The target is the bacterial toxin RelG.

Target sequence: MSCYSVEIASEAAKKIKKFDRETQHLIFSYINRNLRNCPDPRASGKALTGPLRGLWRYRIGDYRLLAEIRDGEMLIIAVDVGHRSQVYSRRK

Starting minibinder sequence: MSEFEEVNRLTPEQLVRVIPRMYEILLRQGRVRPNERSQFVLAAEIGADDLRAGRPVGEDVLRFARDFGGSEEDFREALREARAQ

A model of the two together, with the target as the first chain:
């Protein structure tokens, strides 16, 4: 097995549930097309720096999906998601 | 006729059982992994909110389960089991 699976953490799930249906569509489509069963979770997106060091960021239209990548488990954990203007300003 | 249209006839409570039941069927068949359950649960919650609001369940919510390899037969089995409970 050389592909990653995706888990959605509860905080990210709460936010996704509150987005409008078009935004939910973009997020699900991105996850299923680019992250689920991917051989390289870092083929897209970028590493975050500073206080968010250790997280990876994916761009989904105007939204950003923040993820923890656990290579030992072949797992991408979506830990947060939000509009690009707000997602980096949330308290840790 | 699309069999996914029958999902719109479910109660919200039935729907939150059908989608995770589909996951369990696919898991038993080796088509999904244990940590993918959270995606199915979220999809079910979104679909249930659609039904509560009087809207059809979003097509992409149902396509999500199909993209994991589910068939119309798997969906119908999950539906029967959810209605039996």
């Amino acid at each position: 097995m050389s592909c990653y699976s995706v888990e959605i953490a509860s905080e990210a799930a709460k936010k996704i549930k509150k987005f409008d249906r078009e935004t939910q569509h973009l997020i699900f489509s991105y996850i299923n097309r680019n992250l689920r069963n991917c051989p390289d979770p870092r083929a897209s997106g970028k590493a975050l720096t500073g206080p968010l060091r250790g997280l990876w960021r994916y761009r989904i239209g105007d939204y950003r999906l923040l993820a923890e990548i656990r290579d030992g488990e072949m797992l991408i954990i979506a830990v947060d998601v939000g509009h690009r203007s707000q997602v980096y300003s949330r308290r840790k | 006729m699309s069999e996914f249209e029958e999902v719109n006839r479910l109660t919200p409570e039935q729907l939150v059982r059908v989608i995770p039941r589909m996951y369990e069927i696919l898991l038993r068949q080796g088509r999904v992994r244990p940590n993918e359950r959270s995606q199915f649960v979220l999809a079910a919650e979104i679909g249930a909110d659609d039904l509560r609001a009087g809207r059809p369940v979003g097509e992409d919510v149902l396509r999500f389960a199909r993209d994991f390899g589910g068939s119309e037969e798997d969906f119908r089995e999950a539906l029967r089991e959810a209605r039996a409970q």

All structures and effects on binding described here are computed estimates, and none has been tested experimentally.

The first candidate changes the binder's glutamate 36 to arginine and aspartate 60 to lysine, and it is predicted to bind far worse than the starting design. Originally, Glu36 in helix 3 lies against target Ser5 and forms a salt bridge with target Arg36, while Asp60 in helix 4 hydrogen-bonds to target His25. The candidate cannot be placed reliably on the target. Repulsion between the arginines is plausible, although either charge reversal could be responsible.

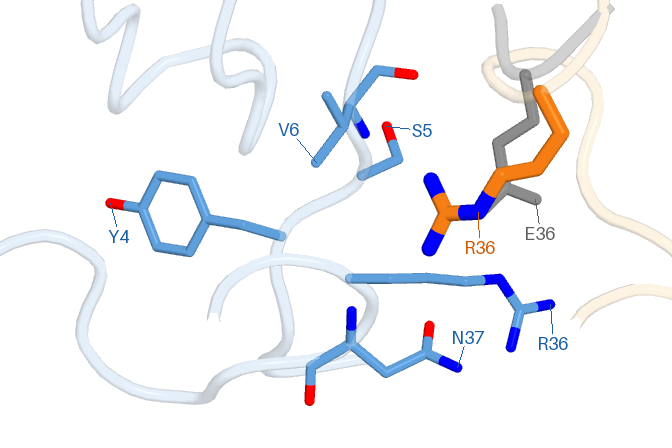
Glutamate 36 to arginine, overlaid on the earlier pose near target Ser5 and Arg36, with the old side chain gray, the new one orange and target residues blue. Dashes in these pictures mark polar contacts in a single prediction; the text follows the consensus of the predictions, so the two can differ.

In silico, changing glutamate 36 to glutamine and aspartate 50 to asparagine should sharply lower affinity. These helix 3 acids pair with target Arg36 and Arg21, respectively, and without them the docking is again uncertain. Amides keep the shape of the acids but lack their charge, suggesting that negative charge matters at one or both sites.

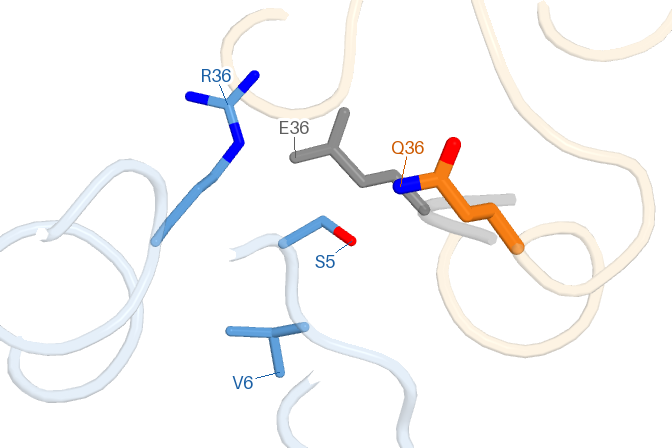
Glutamate 36 to glutamine, with target Ser5, Val6 and Arg36.

With glutamate 36 to serine and serine 38 to glutamate, modeled binding moves downward. Ser36 makes no lasting contact, and Glu38 rests on target Ser10, giving up the hydrogen bond from Ser38 to the backbone of target Ile8. The binder shifts, and its Arg33 leaves target Ser5 for Glu7 and Glu73. These new salt bridges apparently do not compensate for the disturbed fit along the target strand.

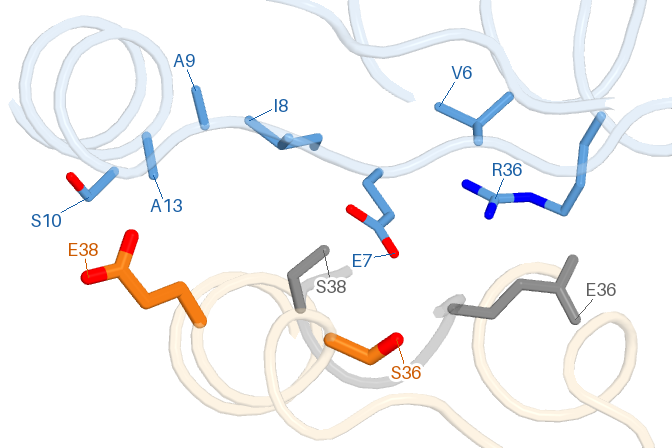
Serine 38 to glutamate and glutamate 36 to serine, with target Ile8, Ser10 and Arg36.

Replacing asparagine 35 with serine and glutamate 36 with aspartate is predicted to help binding. Both shorter side chains hydrogen-bond to target Ser5, in place of the former contacts with target Leu75 and Arg36. Binder Arg33 also reaches the backbone of target Glu73 and Met74. Short polar groups may seat helix 3 more snugly against the strand. This candidate becomes the current lead, with both replacements carried forward.

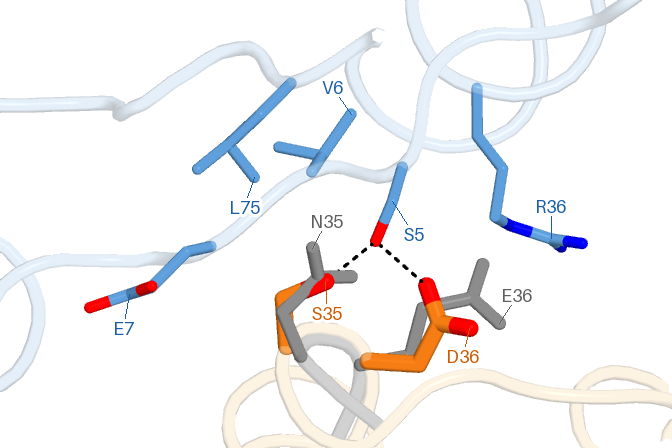
Asparagine 35 to serine and glutamate 36 to aspartate, with target Ser5, Arg36 and Leu75.

The glutamine 39 to tryptophan candidate is expected to bind less well than the current lead. Gln39, in helix 3, touches target Val6 and Ile8. Tryptophan keeps these contacts, hydrogen-bonds to the Val6 backbone and extends to Phe28 and Ile31. However, binder Asp36 loses target Ser5 and binder Leu42 loses target Ile8, so the large ring may gain its contacts at its neighbors' expense.

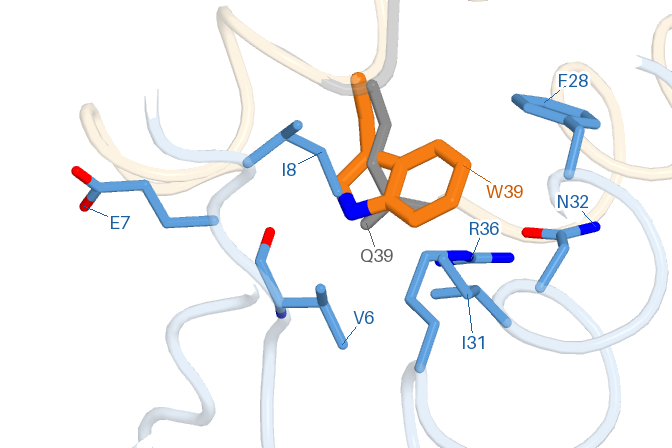
Glutamine 39 to tryptophan, with target Val6, Ile8, Phe28 and Ile31.

Changing serine 38 to tyrosine and glycine 58 to tyrosine should greatly reduce computed affinity. The binder adopts a different pose, with Tyr38 against target Leu55, Val79 and Asp80 instead of Ile8. Position 58 in helix 4, formerly grazing target His25, has no stable partner. The original site may lack room for one or both rings.

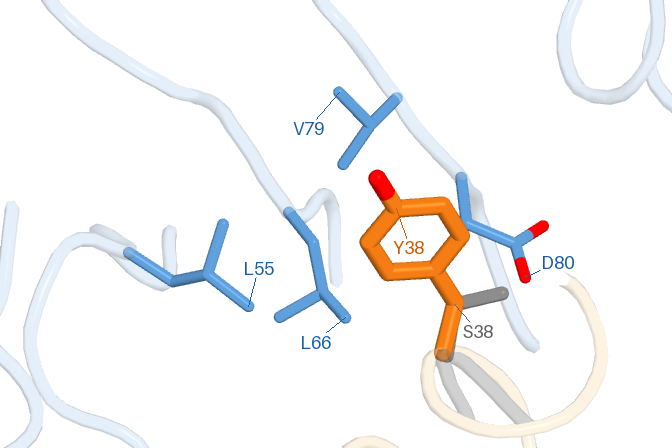
Serine 38 to tyrosine, with the old binder overlaid on the new pose near target Leu55, Val79 and Asp80.

After isoleucine 46 to valine and valine 61 to leucine, predicted binding stays about level. Ile46 in helix 3 spans target Gln24, His25 and Phe28, whereas valine reaches only Gln24. Position 61 in helix 4 also loses Phe28. A salt bridge from binder Asp36 to target Arg36, and added packing by binder Leu42, may offset these losses. Neither replacement is kept.

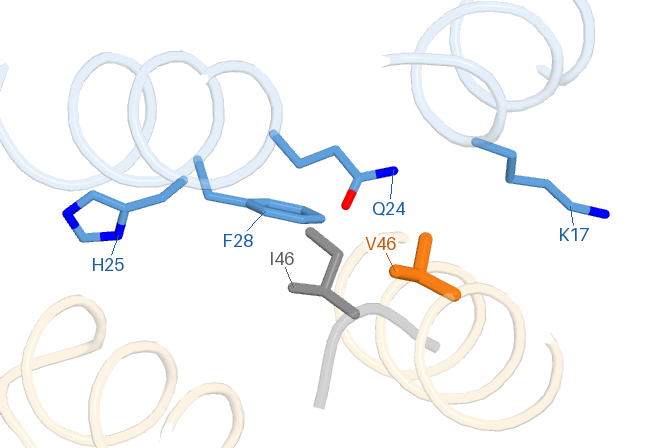
Isoleucine 46 to valine, with target Gln24, His25 and Phe28.

The pairing of valine 32 to alanine with arginine 66 to alanine improves modeled binding. Neither position, in a loop and in helix 4 respectively, holds a contact with the target before or after. Elsewhere, binder Arg33 takes over the hydrogen bond to target Ser5 from Asp36, and binder Asp49 replaces Glu45 as the salt-bridge partner of target Lys17. These exchanges do not clearly explain the gain. Both alanines pass into the current lead.

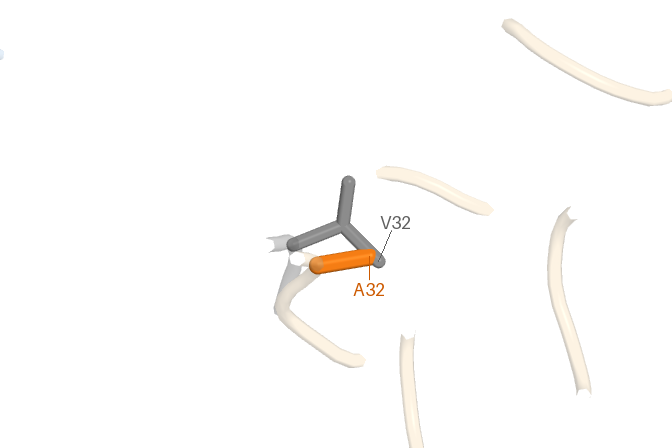
Valine 32 to alanine, with no target residue close enough to draw.

The candidate carrying glutamine 39 to glutamate and alanine 53 to leucine is predicted to bind more weakly. Glu39 stays on target Ile8 and adds Phe28 and a hydrogen bond to Asn32. Leu53, later in helix 3, loses the alanine's marginal contact with target Arg21. Placing a charge beside hydrophobic residues may be costly, but the two effects cannot be separated.

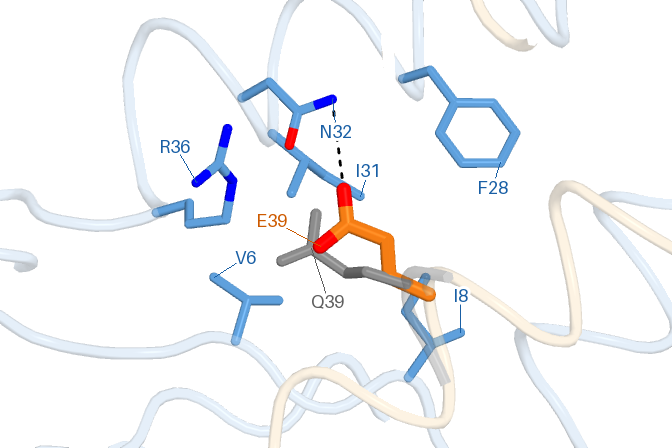
Glutamine 39 to glutamate, with target Ile8, Phe28 and Asn32.

In silico, arginine 55 to tyrosine with arginine 63 to phenylalanine should lower affinity substantially. The original arginines, in a loop and in helix 4, sit near target Arg21 and Arg33, respectively. Tyr55 still lies against Arg21, while Phe63 finds no partner. Removing like charges would ordinarily help, so the decline may instead reflect lost packing of binder Ala43 on target Phe28 and binder Ile46 on target His25.

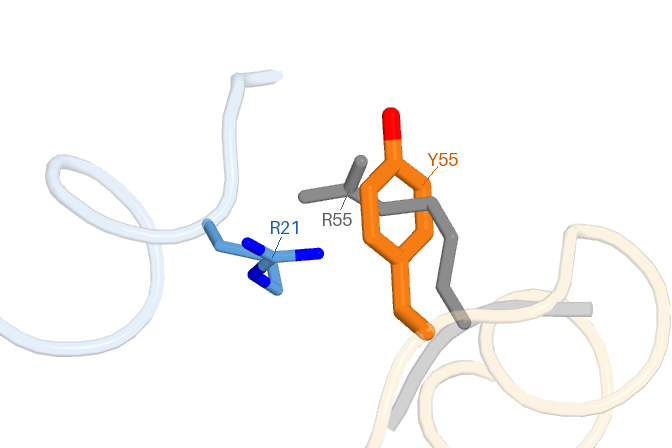
Arginine 55 to tyrosine, with the old binder overlaid on the new pose near target Arg21.

With arginine 55 to glutamate and aspartate 60 to glycine, computed binding declines. Despite its complementary charge, Glu55 only brushes target Arg21. Gly60 forfeits the aspartate's hydrogen bond to target His25 and most of its contact with Phe28. Glycine also tends to destabilize helices, which may add to the cost.

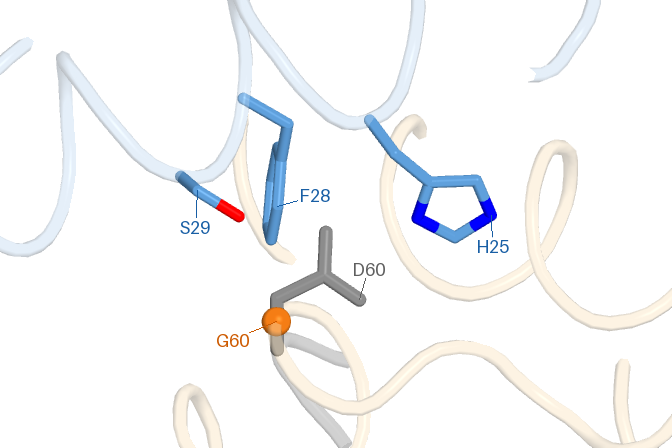
Aspartate 60 to glycine, with target His25, Phe28 and Ser29.

Replacing alanine 43 with leucine and alanine 53 with valine, both in helix 3, hurts predicted binding. Leu43 meets target Phe28 just as alanine does, and Val53 loses the faint contact with target Arg21. Binder Ile46 and Asp50 both part from target His25, suggesting that the added bulk nudges the helix without reaching a new partner.

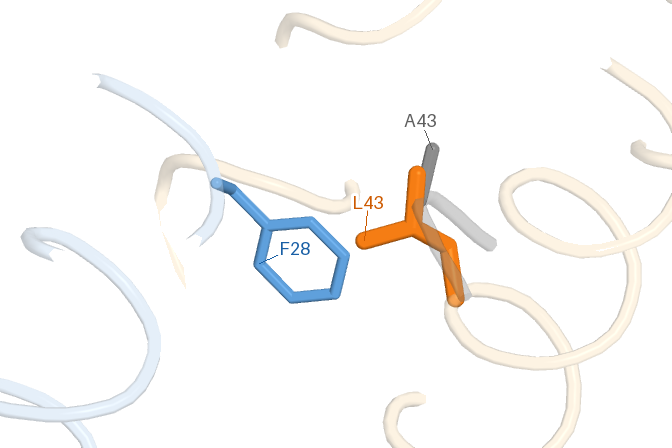
Alanine 43 to leucine, with target Phe28.

The leucine 15 to valine candidate is expected to bind less tightly. This helix 2 position has no persistent target contact in either form, yet binder Ala43 loses target Phe28 and binder Glu45 loses its packing on target Lys17. Valine is smaller and less suited to helices, so an indirect effect through the binder's fold is possible.

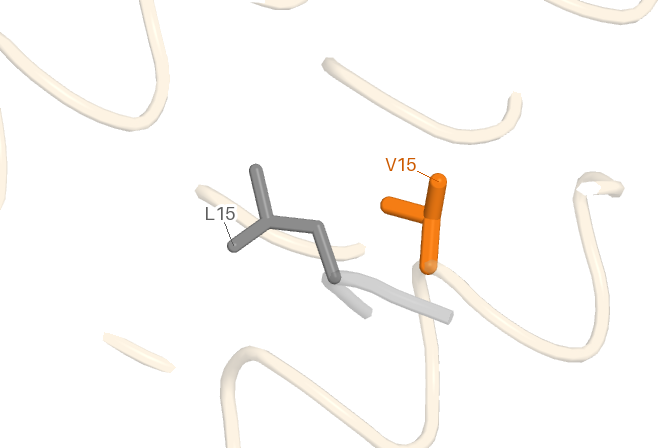
Leucine 15 to valine, with no target residue close enough to draw.

Changing isoleucine 46 to phenylalanine and arginine 63 to histidine should reduce modeled affinity. Phe46 keeps target Gln24 and Phe28 and trades His25 for Ile16 and Arg21, while His63 has only glancing contact with target Arg33. Binder Leu42 loses target Ile16 and Phe28, so the ring may compete with it for the same hydrophobic patch.

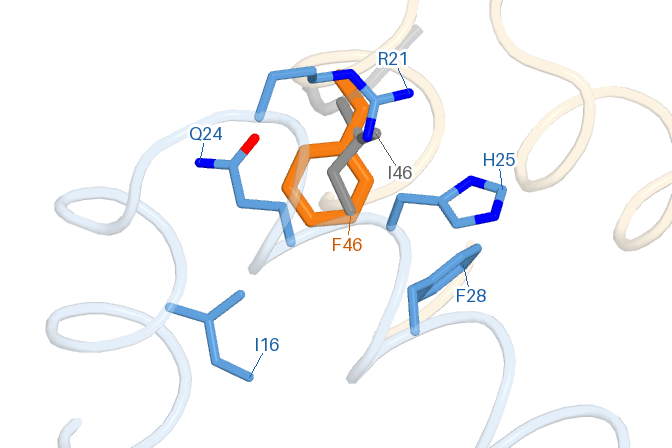
Isoleucine 46 to phenylalanine, with target Ile16, Arg21, Gln24 and Phe28.

After glutamine 39 to proline, predicted binding falls steeply. Proline keeps target Ile8 and adds Phe28, but it lacks a backbone NH and probably distorts helix 3. Consistent with this, binder Ser38, Glu45 and Ile46 lose packing on target Ile8, Lys17 and His25, respectively.

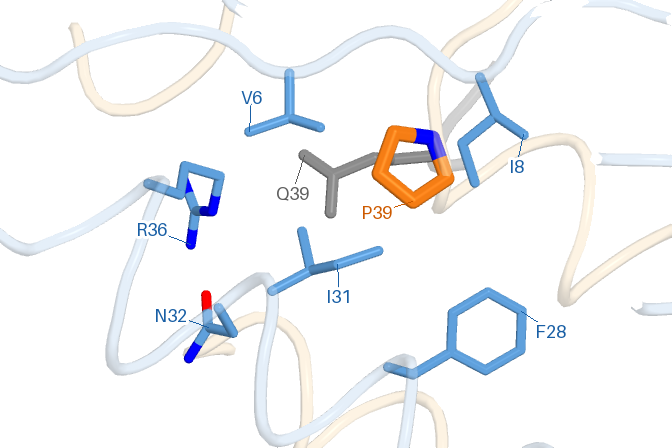
Glutamine 39 to proline, with target Ile8 and Phe28.

The combination of aspartate 36 to threonine and arginine 63 to methionine is computed to impair binding severely. Asp36 lies loosely beside target Ser5 and Val6, whereas Thr36 rests on Glu7 in a shifted pose. Position 63 leaves target Arg33, and its backbone hydrogen-bonds to target Arg36. Binder Arg33 and Ser35 both release target Ser5, again suggesting a disturbed fit along the strand.

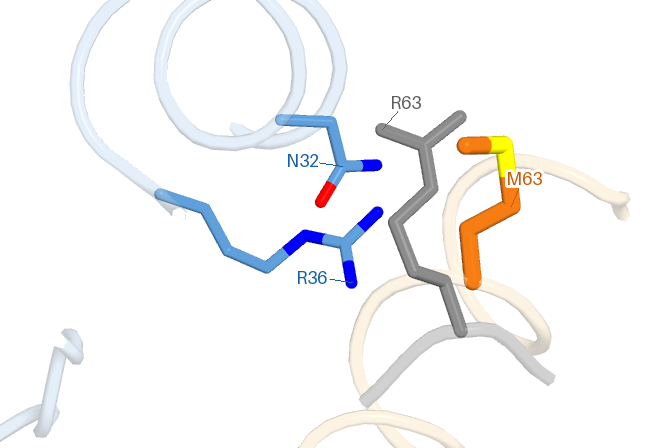
Arginine 63 to methionine, with the old binder overlaid on the new pose near target Asn32 and Arg36.

The candidate with isoleucine 46 to methionine and alanine 66 to arginine is predicted to bind worse. Met46 touches the same target residues as isoleucine, Gln24, His25 and Phe28, and position 66 remains unengaged. Hydrogen bonds from binder Arg33 to target Ser5 and binder Asp50 to target His25 disappear. Methionine's flexibility or the restored positive charge could be responsible.

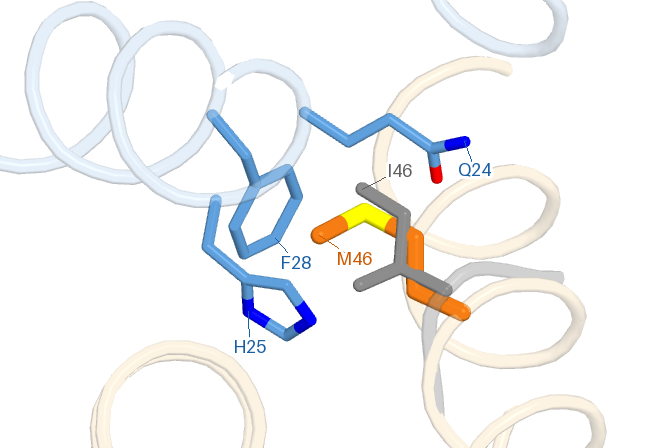
Isoleucine 46 to methionine, with target Gln24, His25 and Phe28.

In silico, phenylalanine 4 to glutamate should raise affinity. Neither residue at this helix 1 position engages the target. Binder Gln39 gains a hydrogen bond to target Asn32 and binder Glu45 a salt bridge to target Lys17, but both also appear in a weaker candidate, so they do not explain the result. Added negative charge may complement the target's basic face. Glu4 joins the current lead.

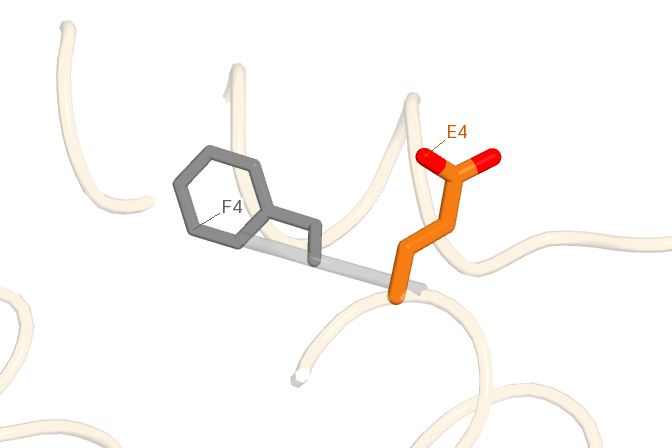
Phenylalanine 4 to glutamate, with the old binder overlaid on the new pose and no target residue close enough to draw.

With aspartate 36 to leucine, modeled binding drops markedly. Leucine cannot make the aspartate's hydrogen bond to target Ser5 and instead lies on Glu7. The binder shifts, its Arg33 and Ser35 move from target Ser5 to Glu7, and its Ser38 loses packing on target Ile8. This single replacement suggests that position 36 helps set the alignment along the strand.

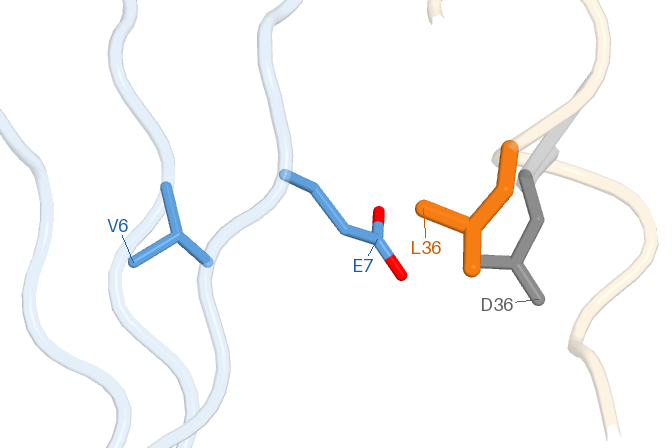
Aspartate 36 to leucine, with the old binder overlaid on the new pose near target Val6 and Glu7.

The best design overall carries Glu4, Ala32, Ser35, Asp36 and Ala66. Its interface is modeled with confidence, and it is predicted to bind far better than the starting design.

Final sequence: MSEEEEVNRLTPEQLVRVIPRMYEILLRQGRARPSDRSQFVLAAEIGADDLRAGRPVGEDVLRFAADFGGSEEDFREALREARAQ

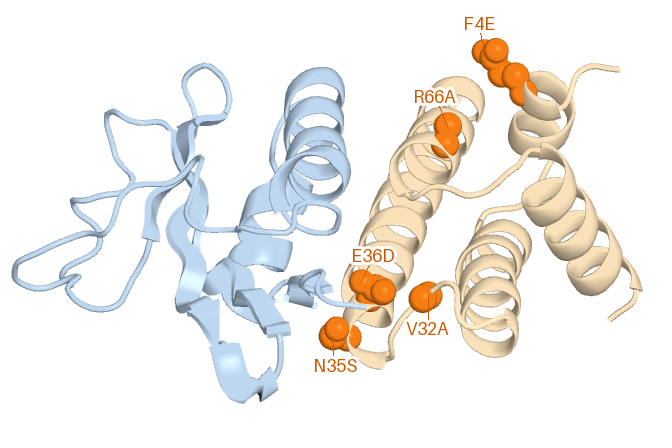
The final complex, with the target pale blue, the binder pale orange and side chains that differ from the start as orange spheres.

The predictions favor short polar side chains along the target's first strand: binder Ser35 and Asp36 at target Ser5, and binder Ser38 at the Ile8 backbone. Binder Arg33 supports them by bonding to the backbone of target Glu73 and Met74. Every candidate without an acid at position 36 fares worse, although a salt bridge there is not required. At position 39, glutamine is preferred, lying on target Ile8 and hydrogen-bonding to Asn32.

The hydrophobic center favors medium-sized aliphatic residues, with binder Leu42 and Ile46 covering the patch around target Ile8, Ile16 and Phe28. Binder Phe64 and Phe68, which were never varied, pack on target Phe28 and on Asn32 and Arg36, respectively. At the rim, binder Glu45 and Asp60 pair with target Lys17 and Arg21, and binder Arg63 hydrogen-bonds to target His25. Away from the interface, the models favor Glu4, Leu15 and the Ala32 and Ala66 pair. They disfavor tryptophan or proline at 39 and leucine at 36, and paired replacements also caution against added bulk at 38, 43 and 46 and against removing the acids at 50 and 60.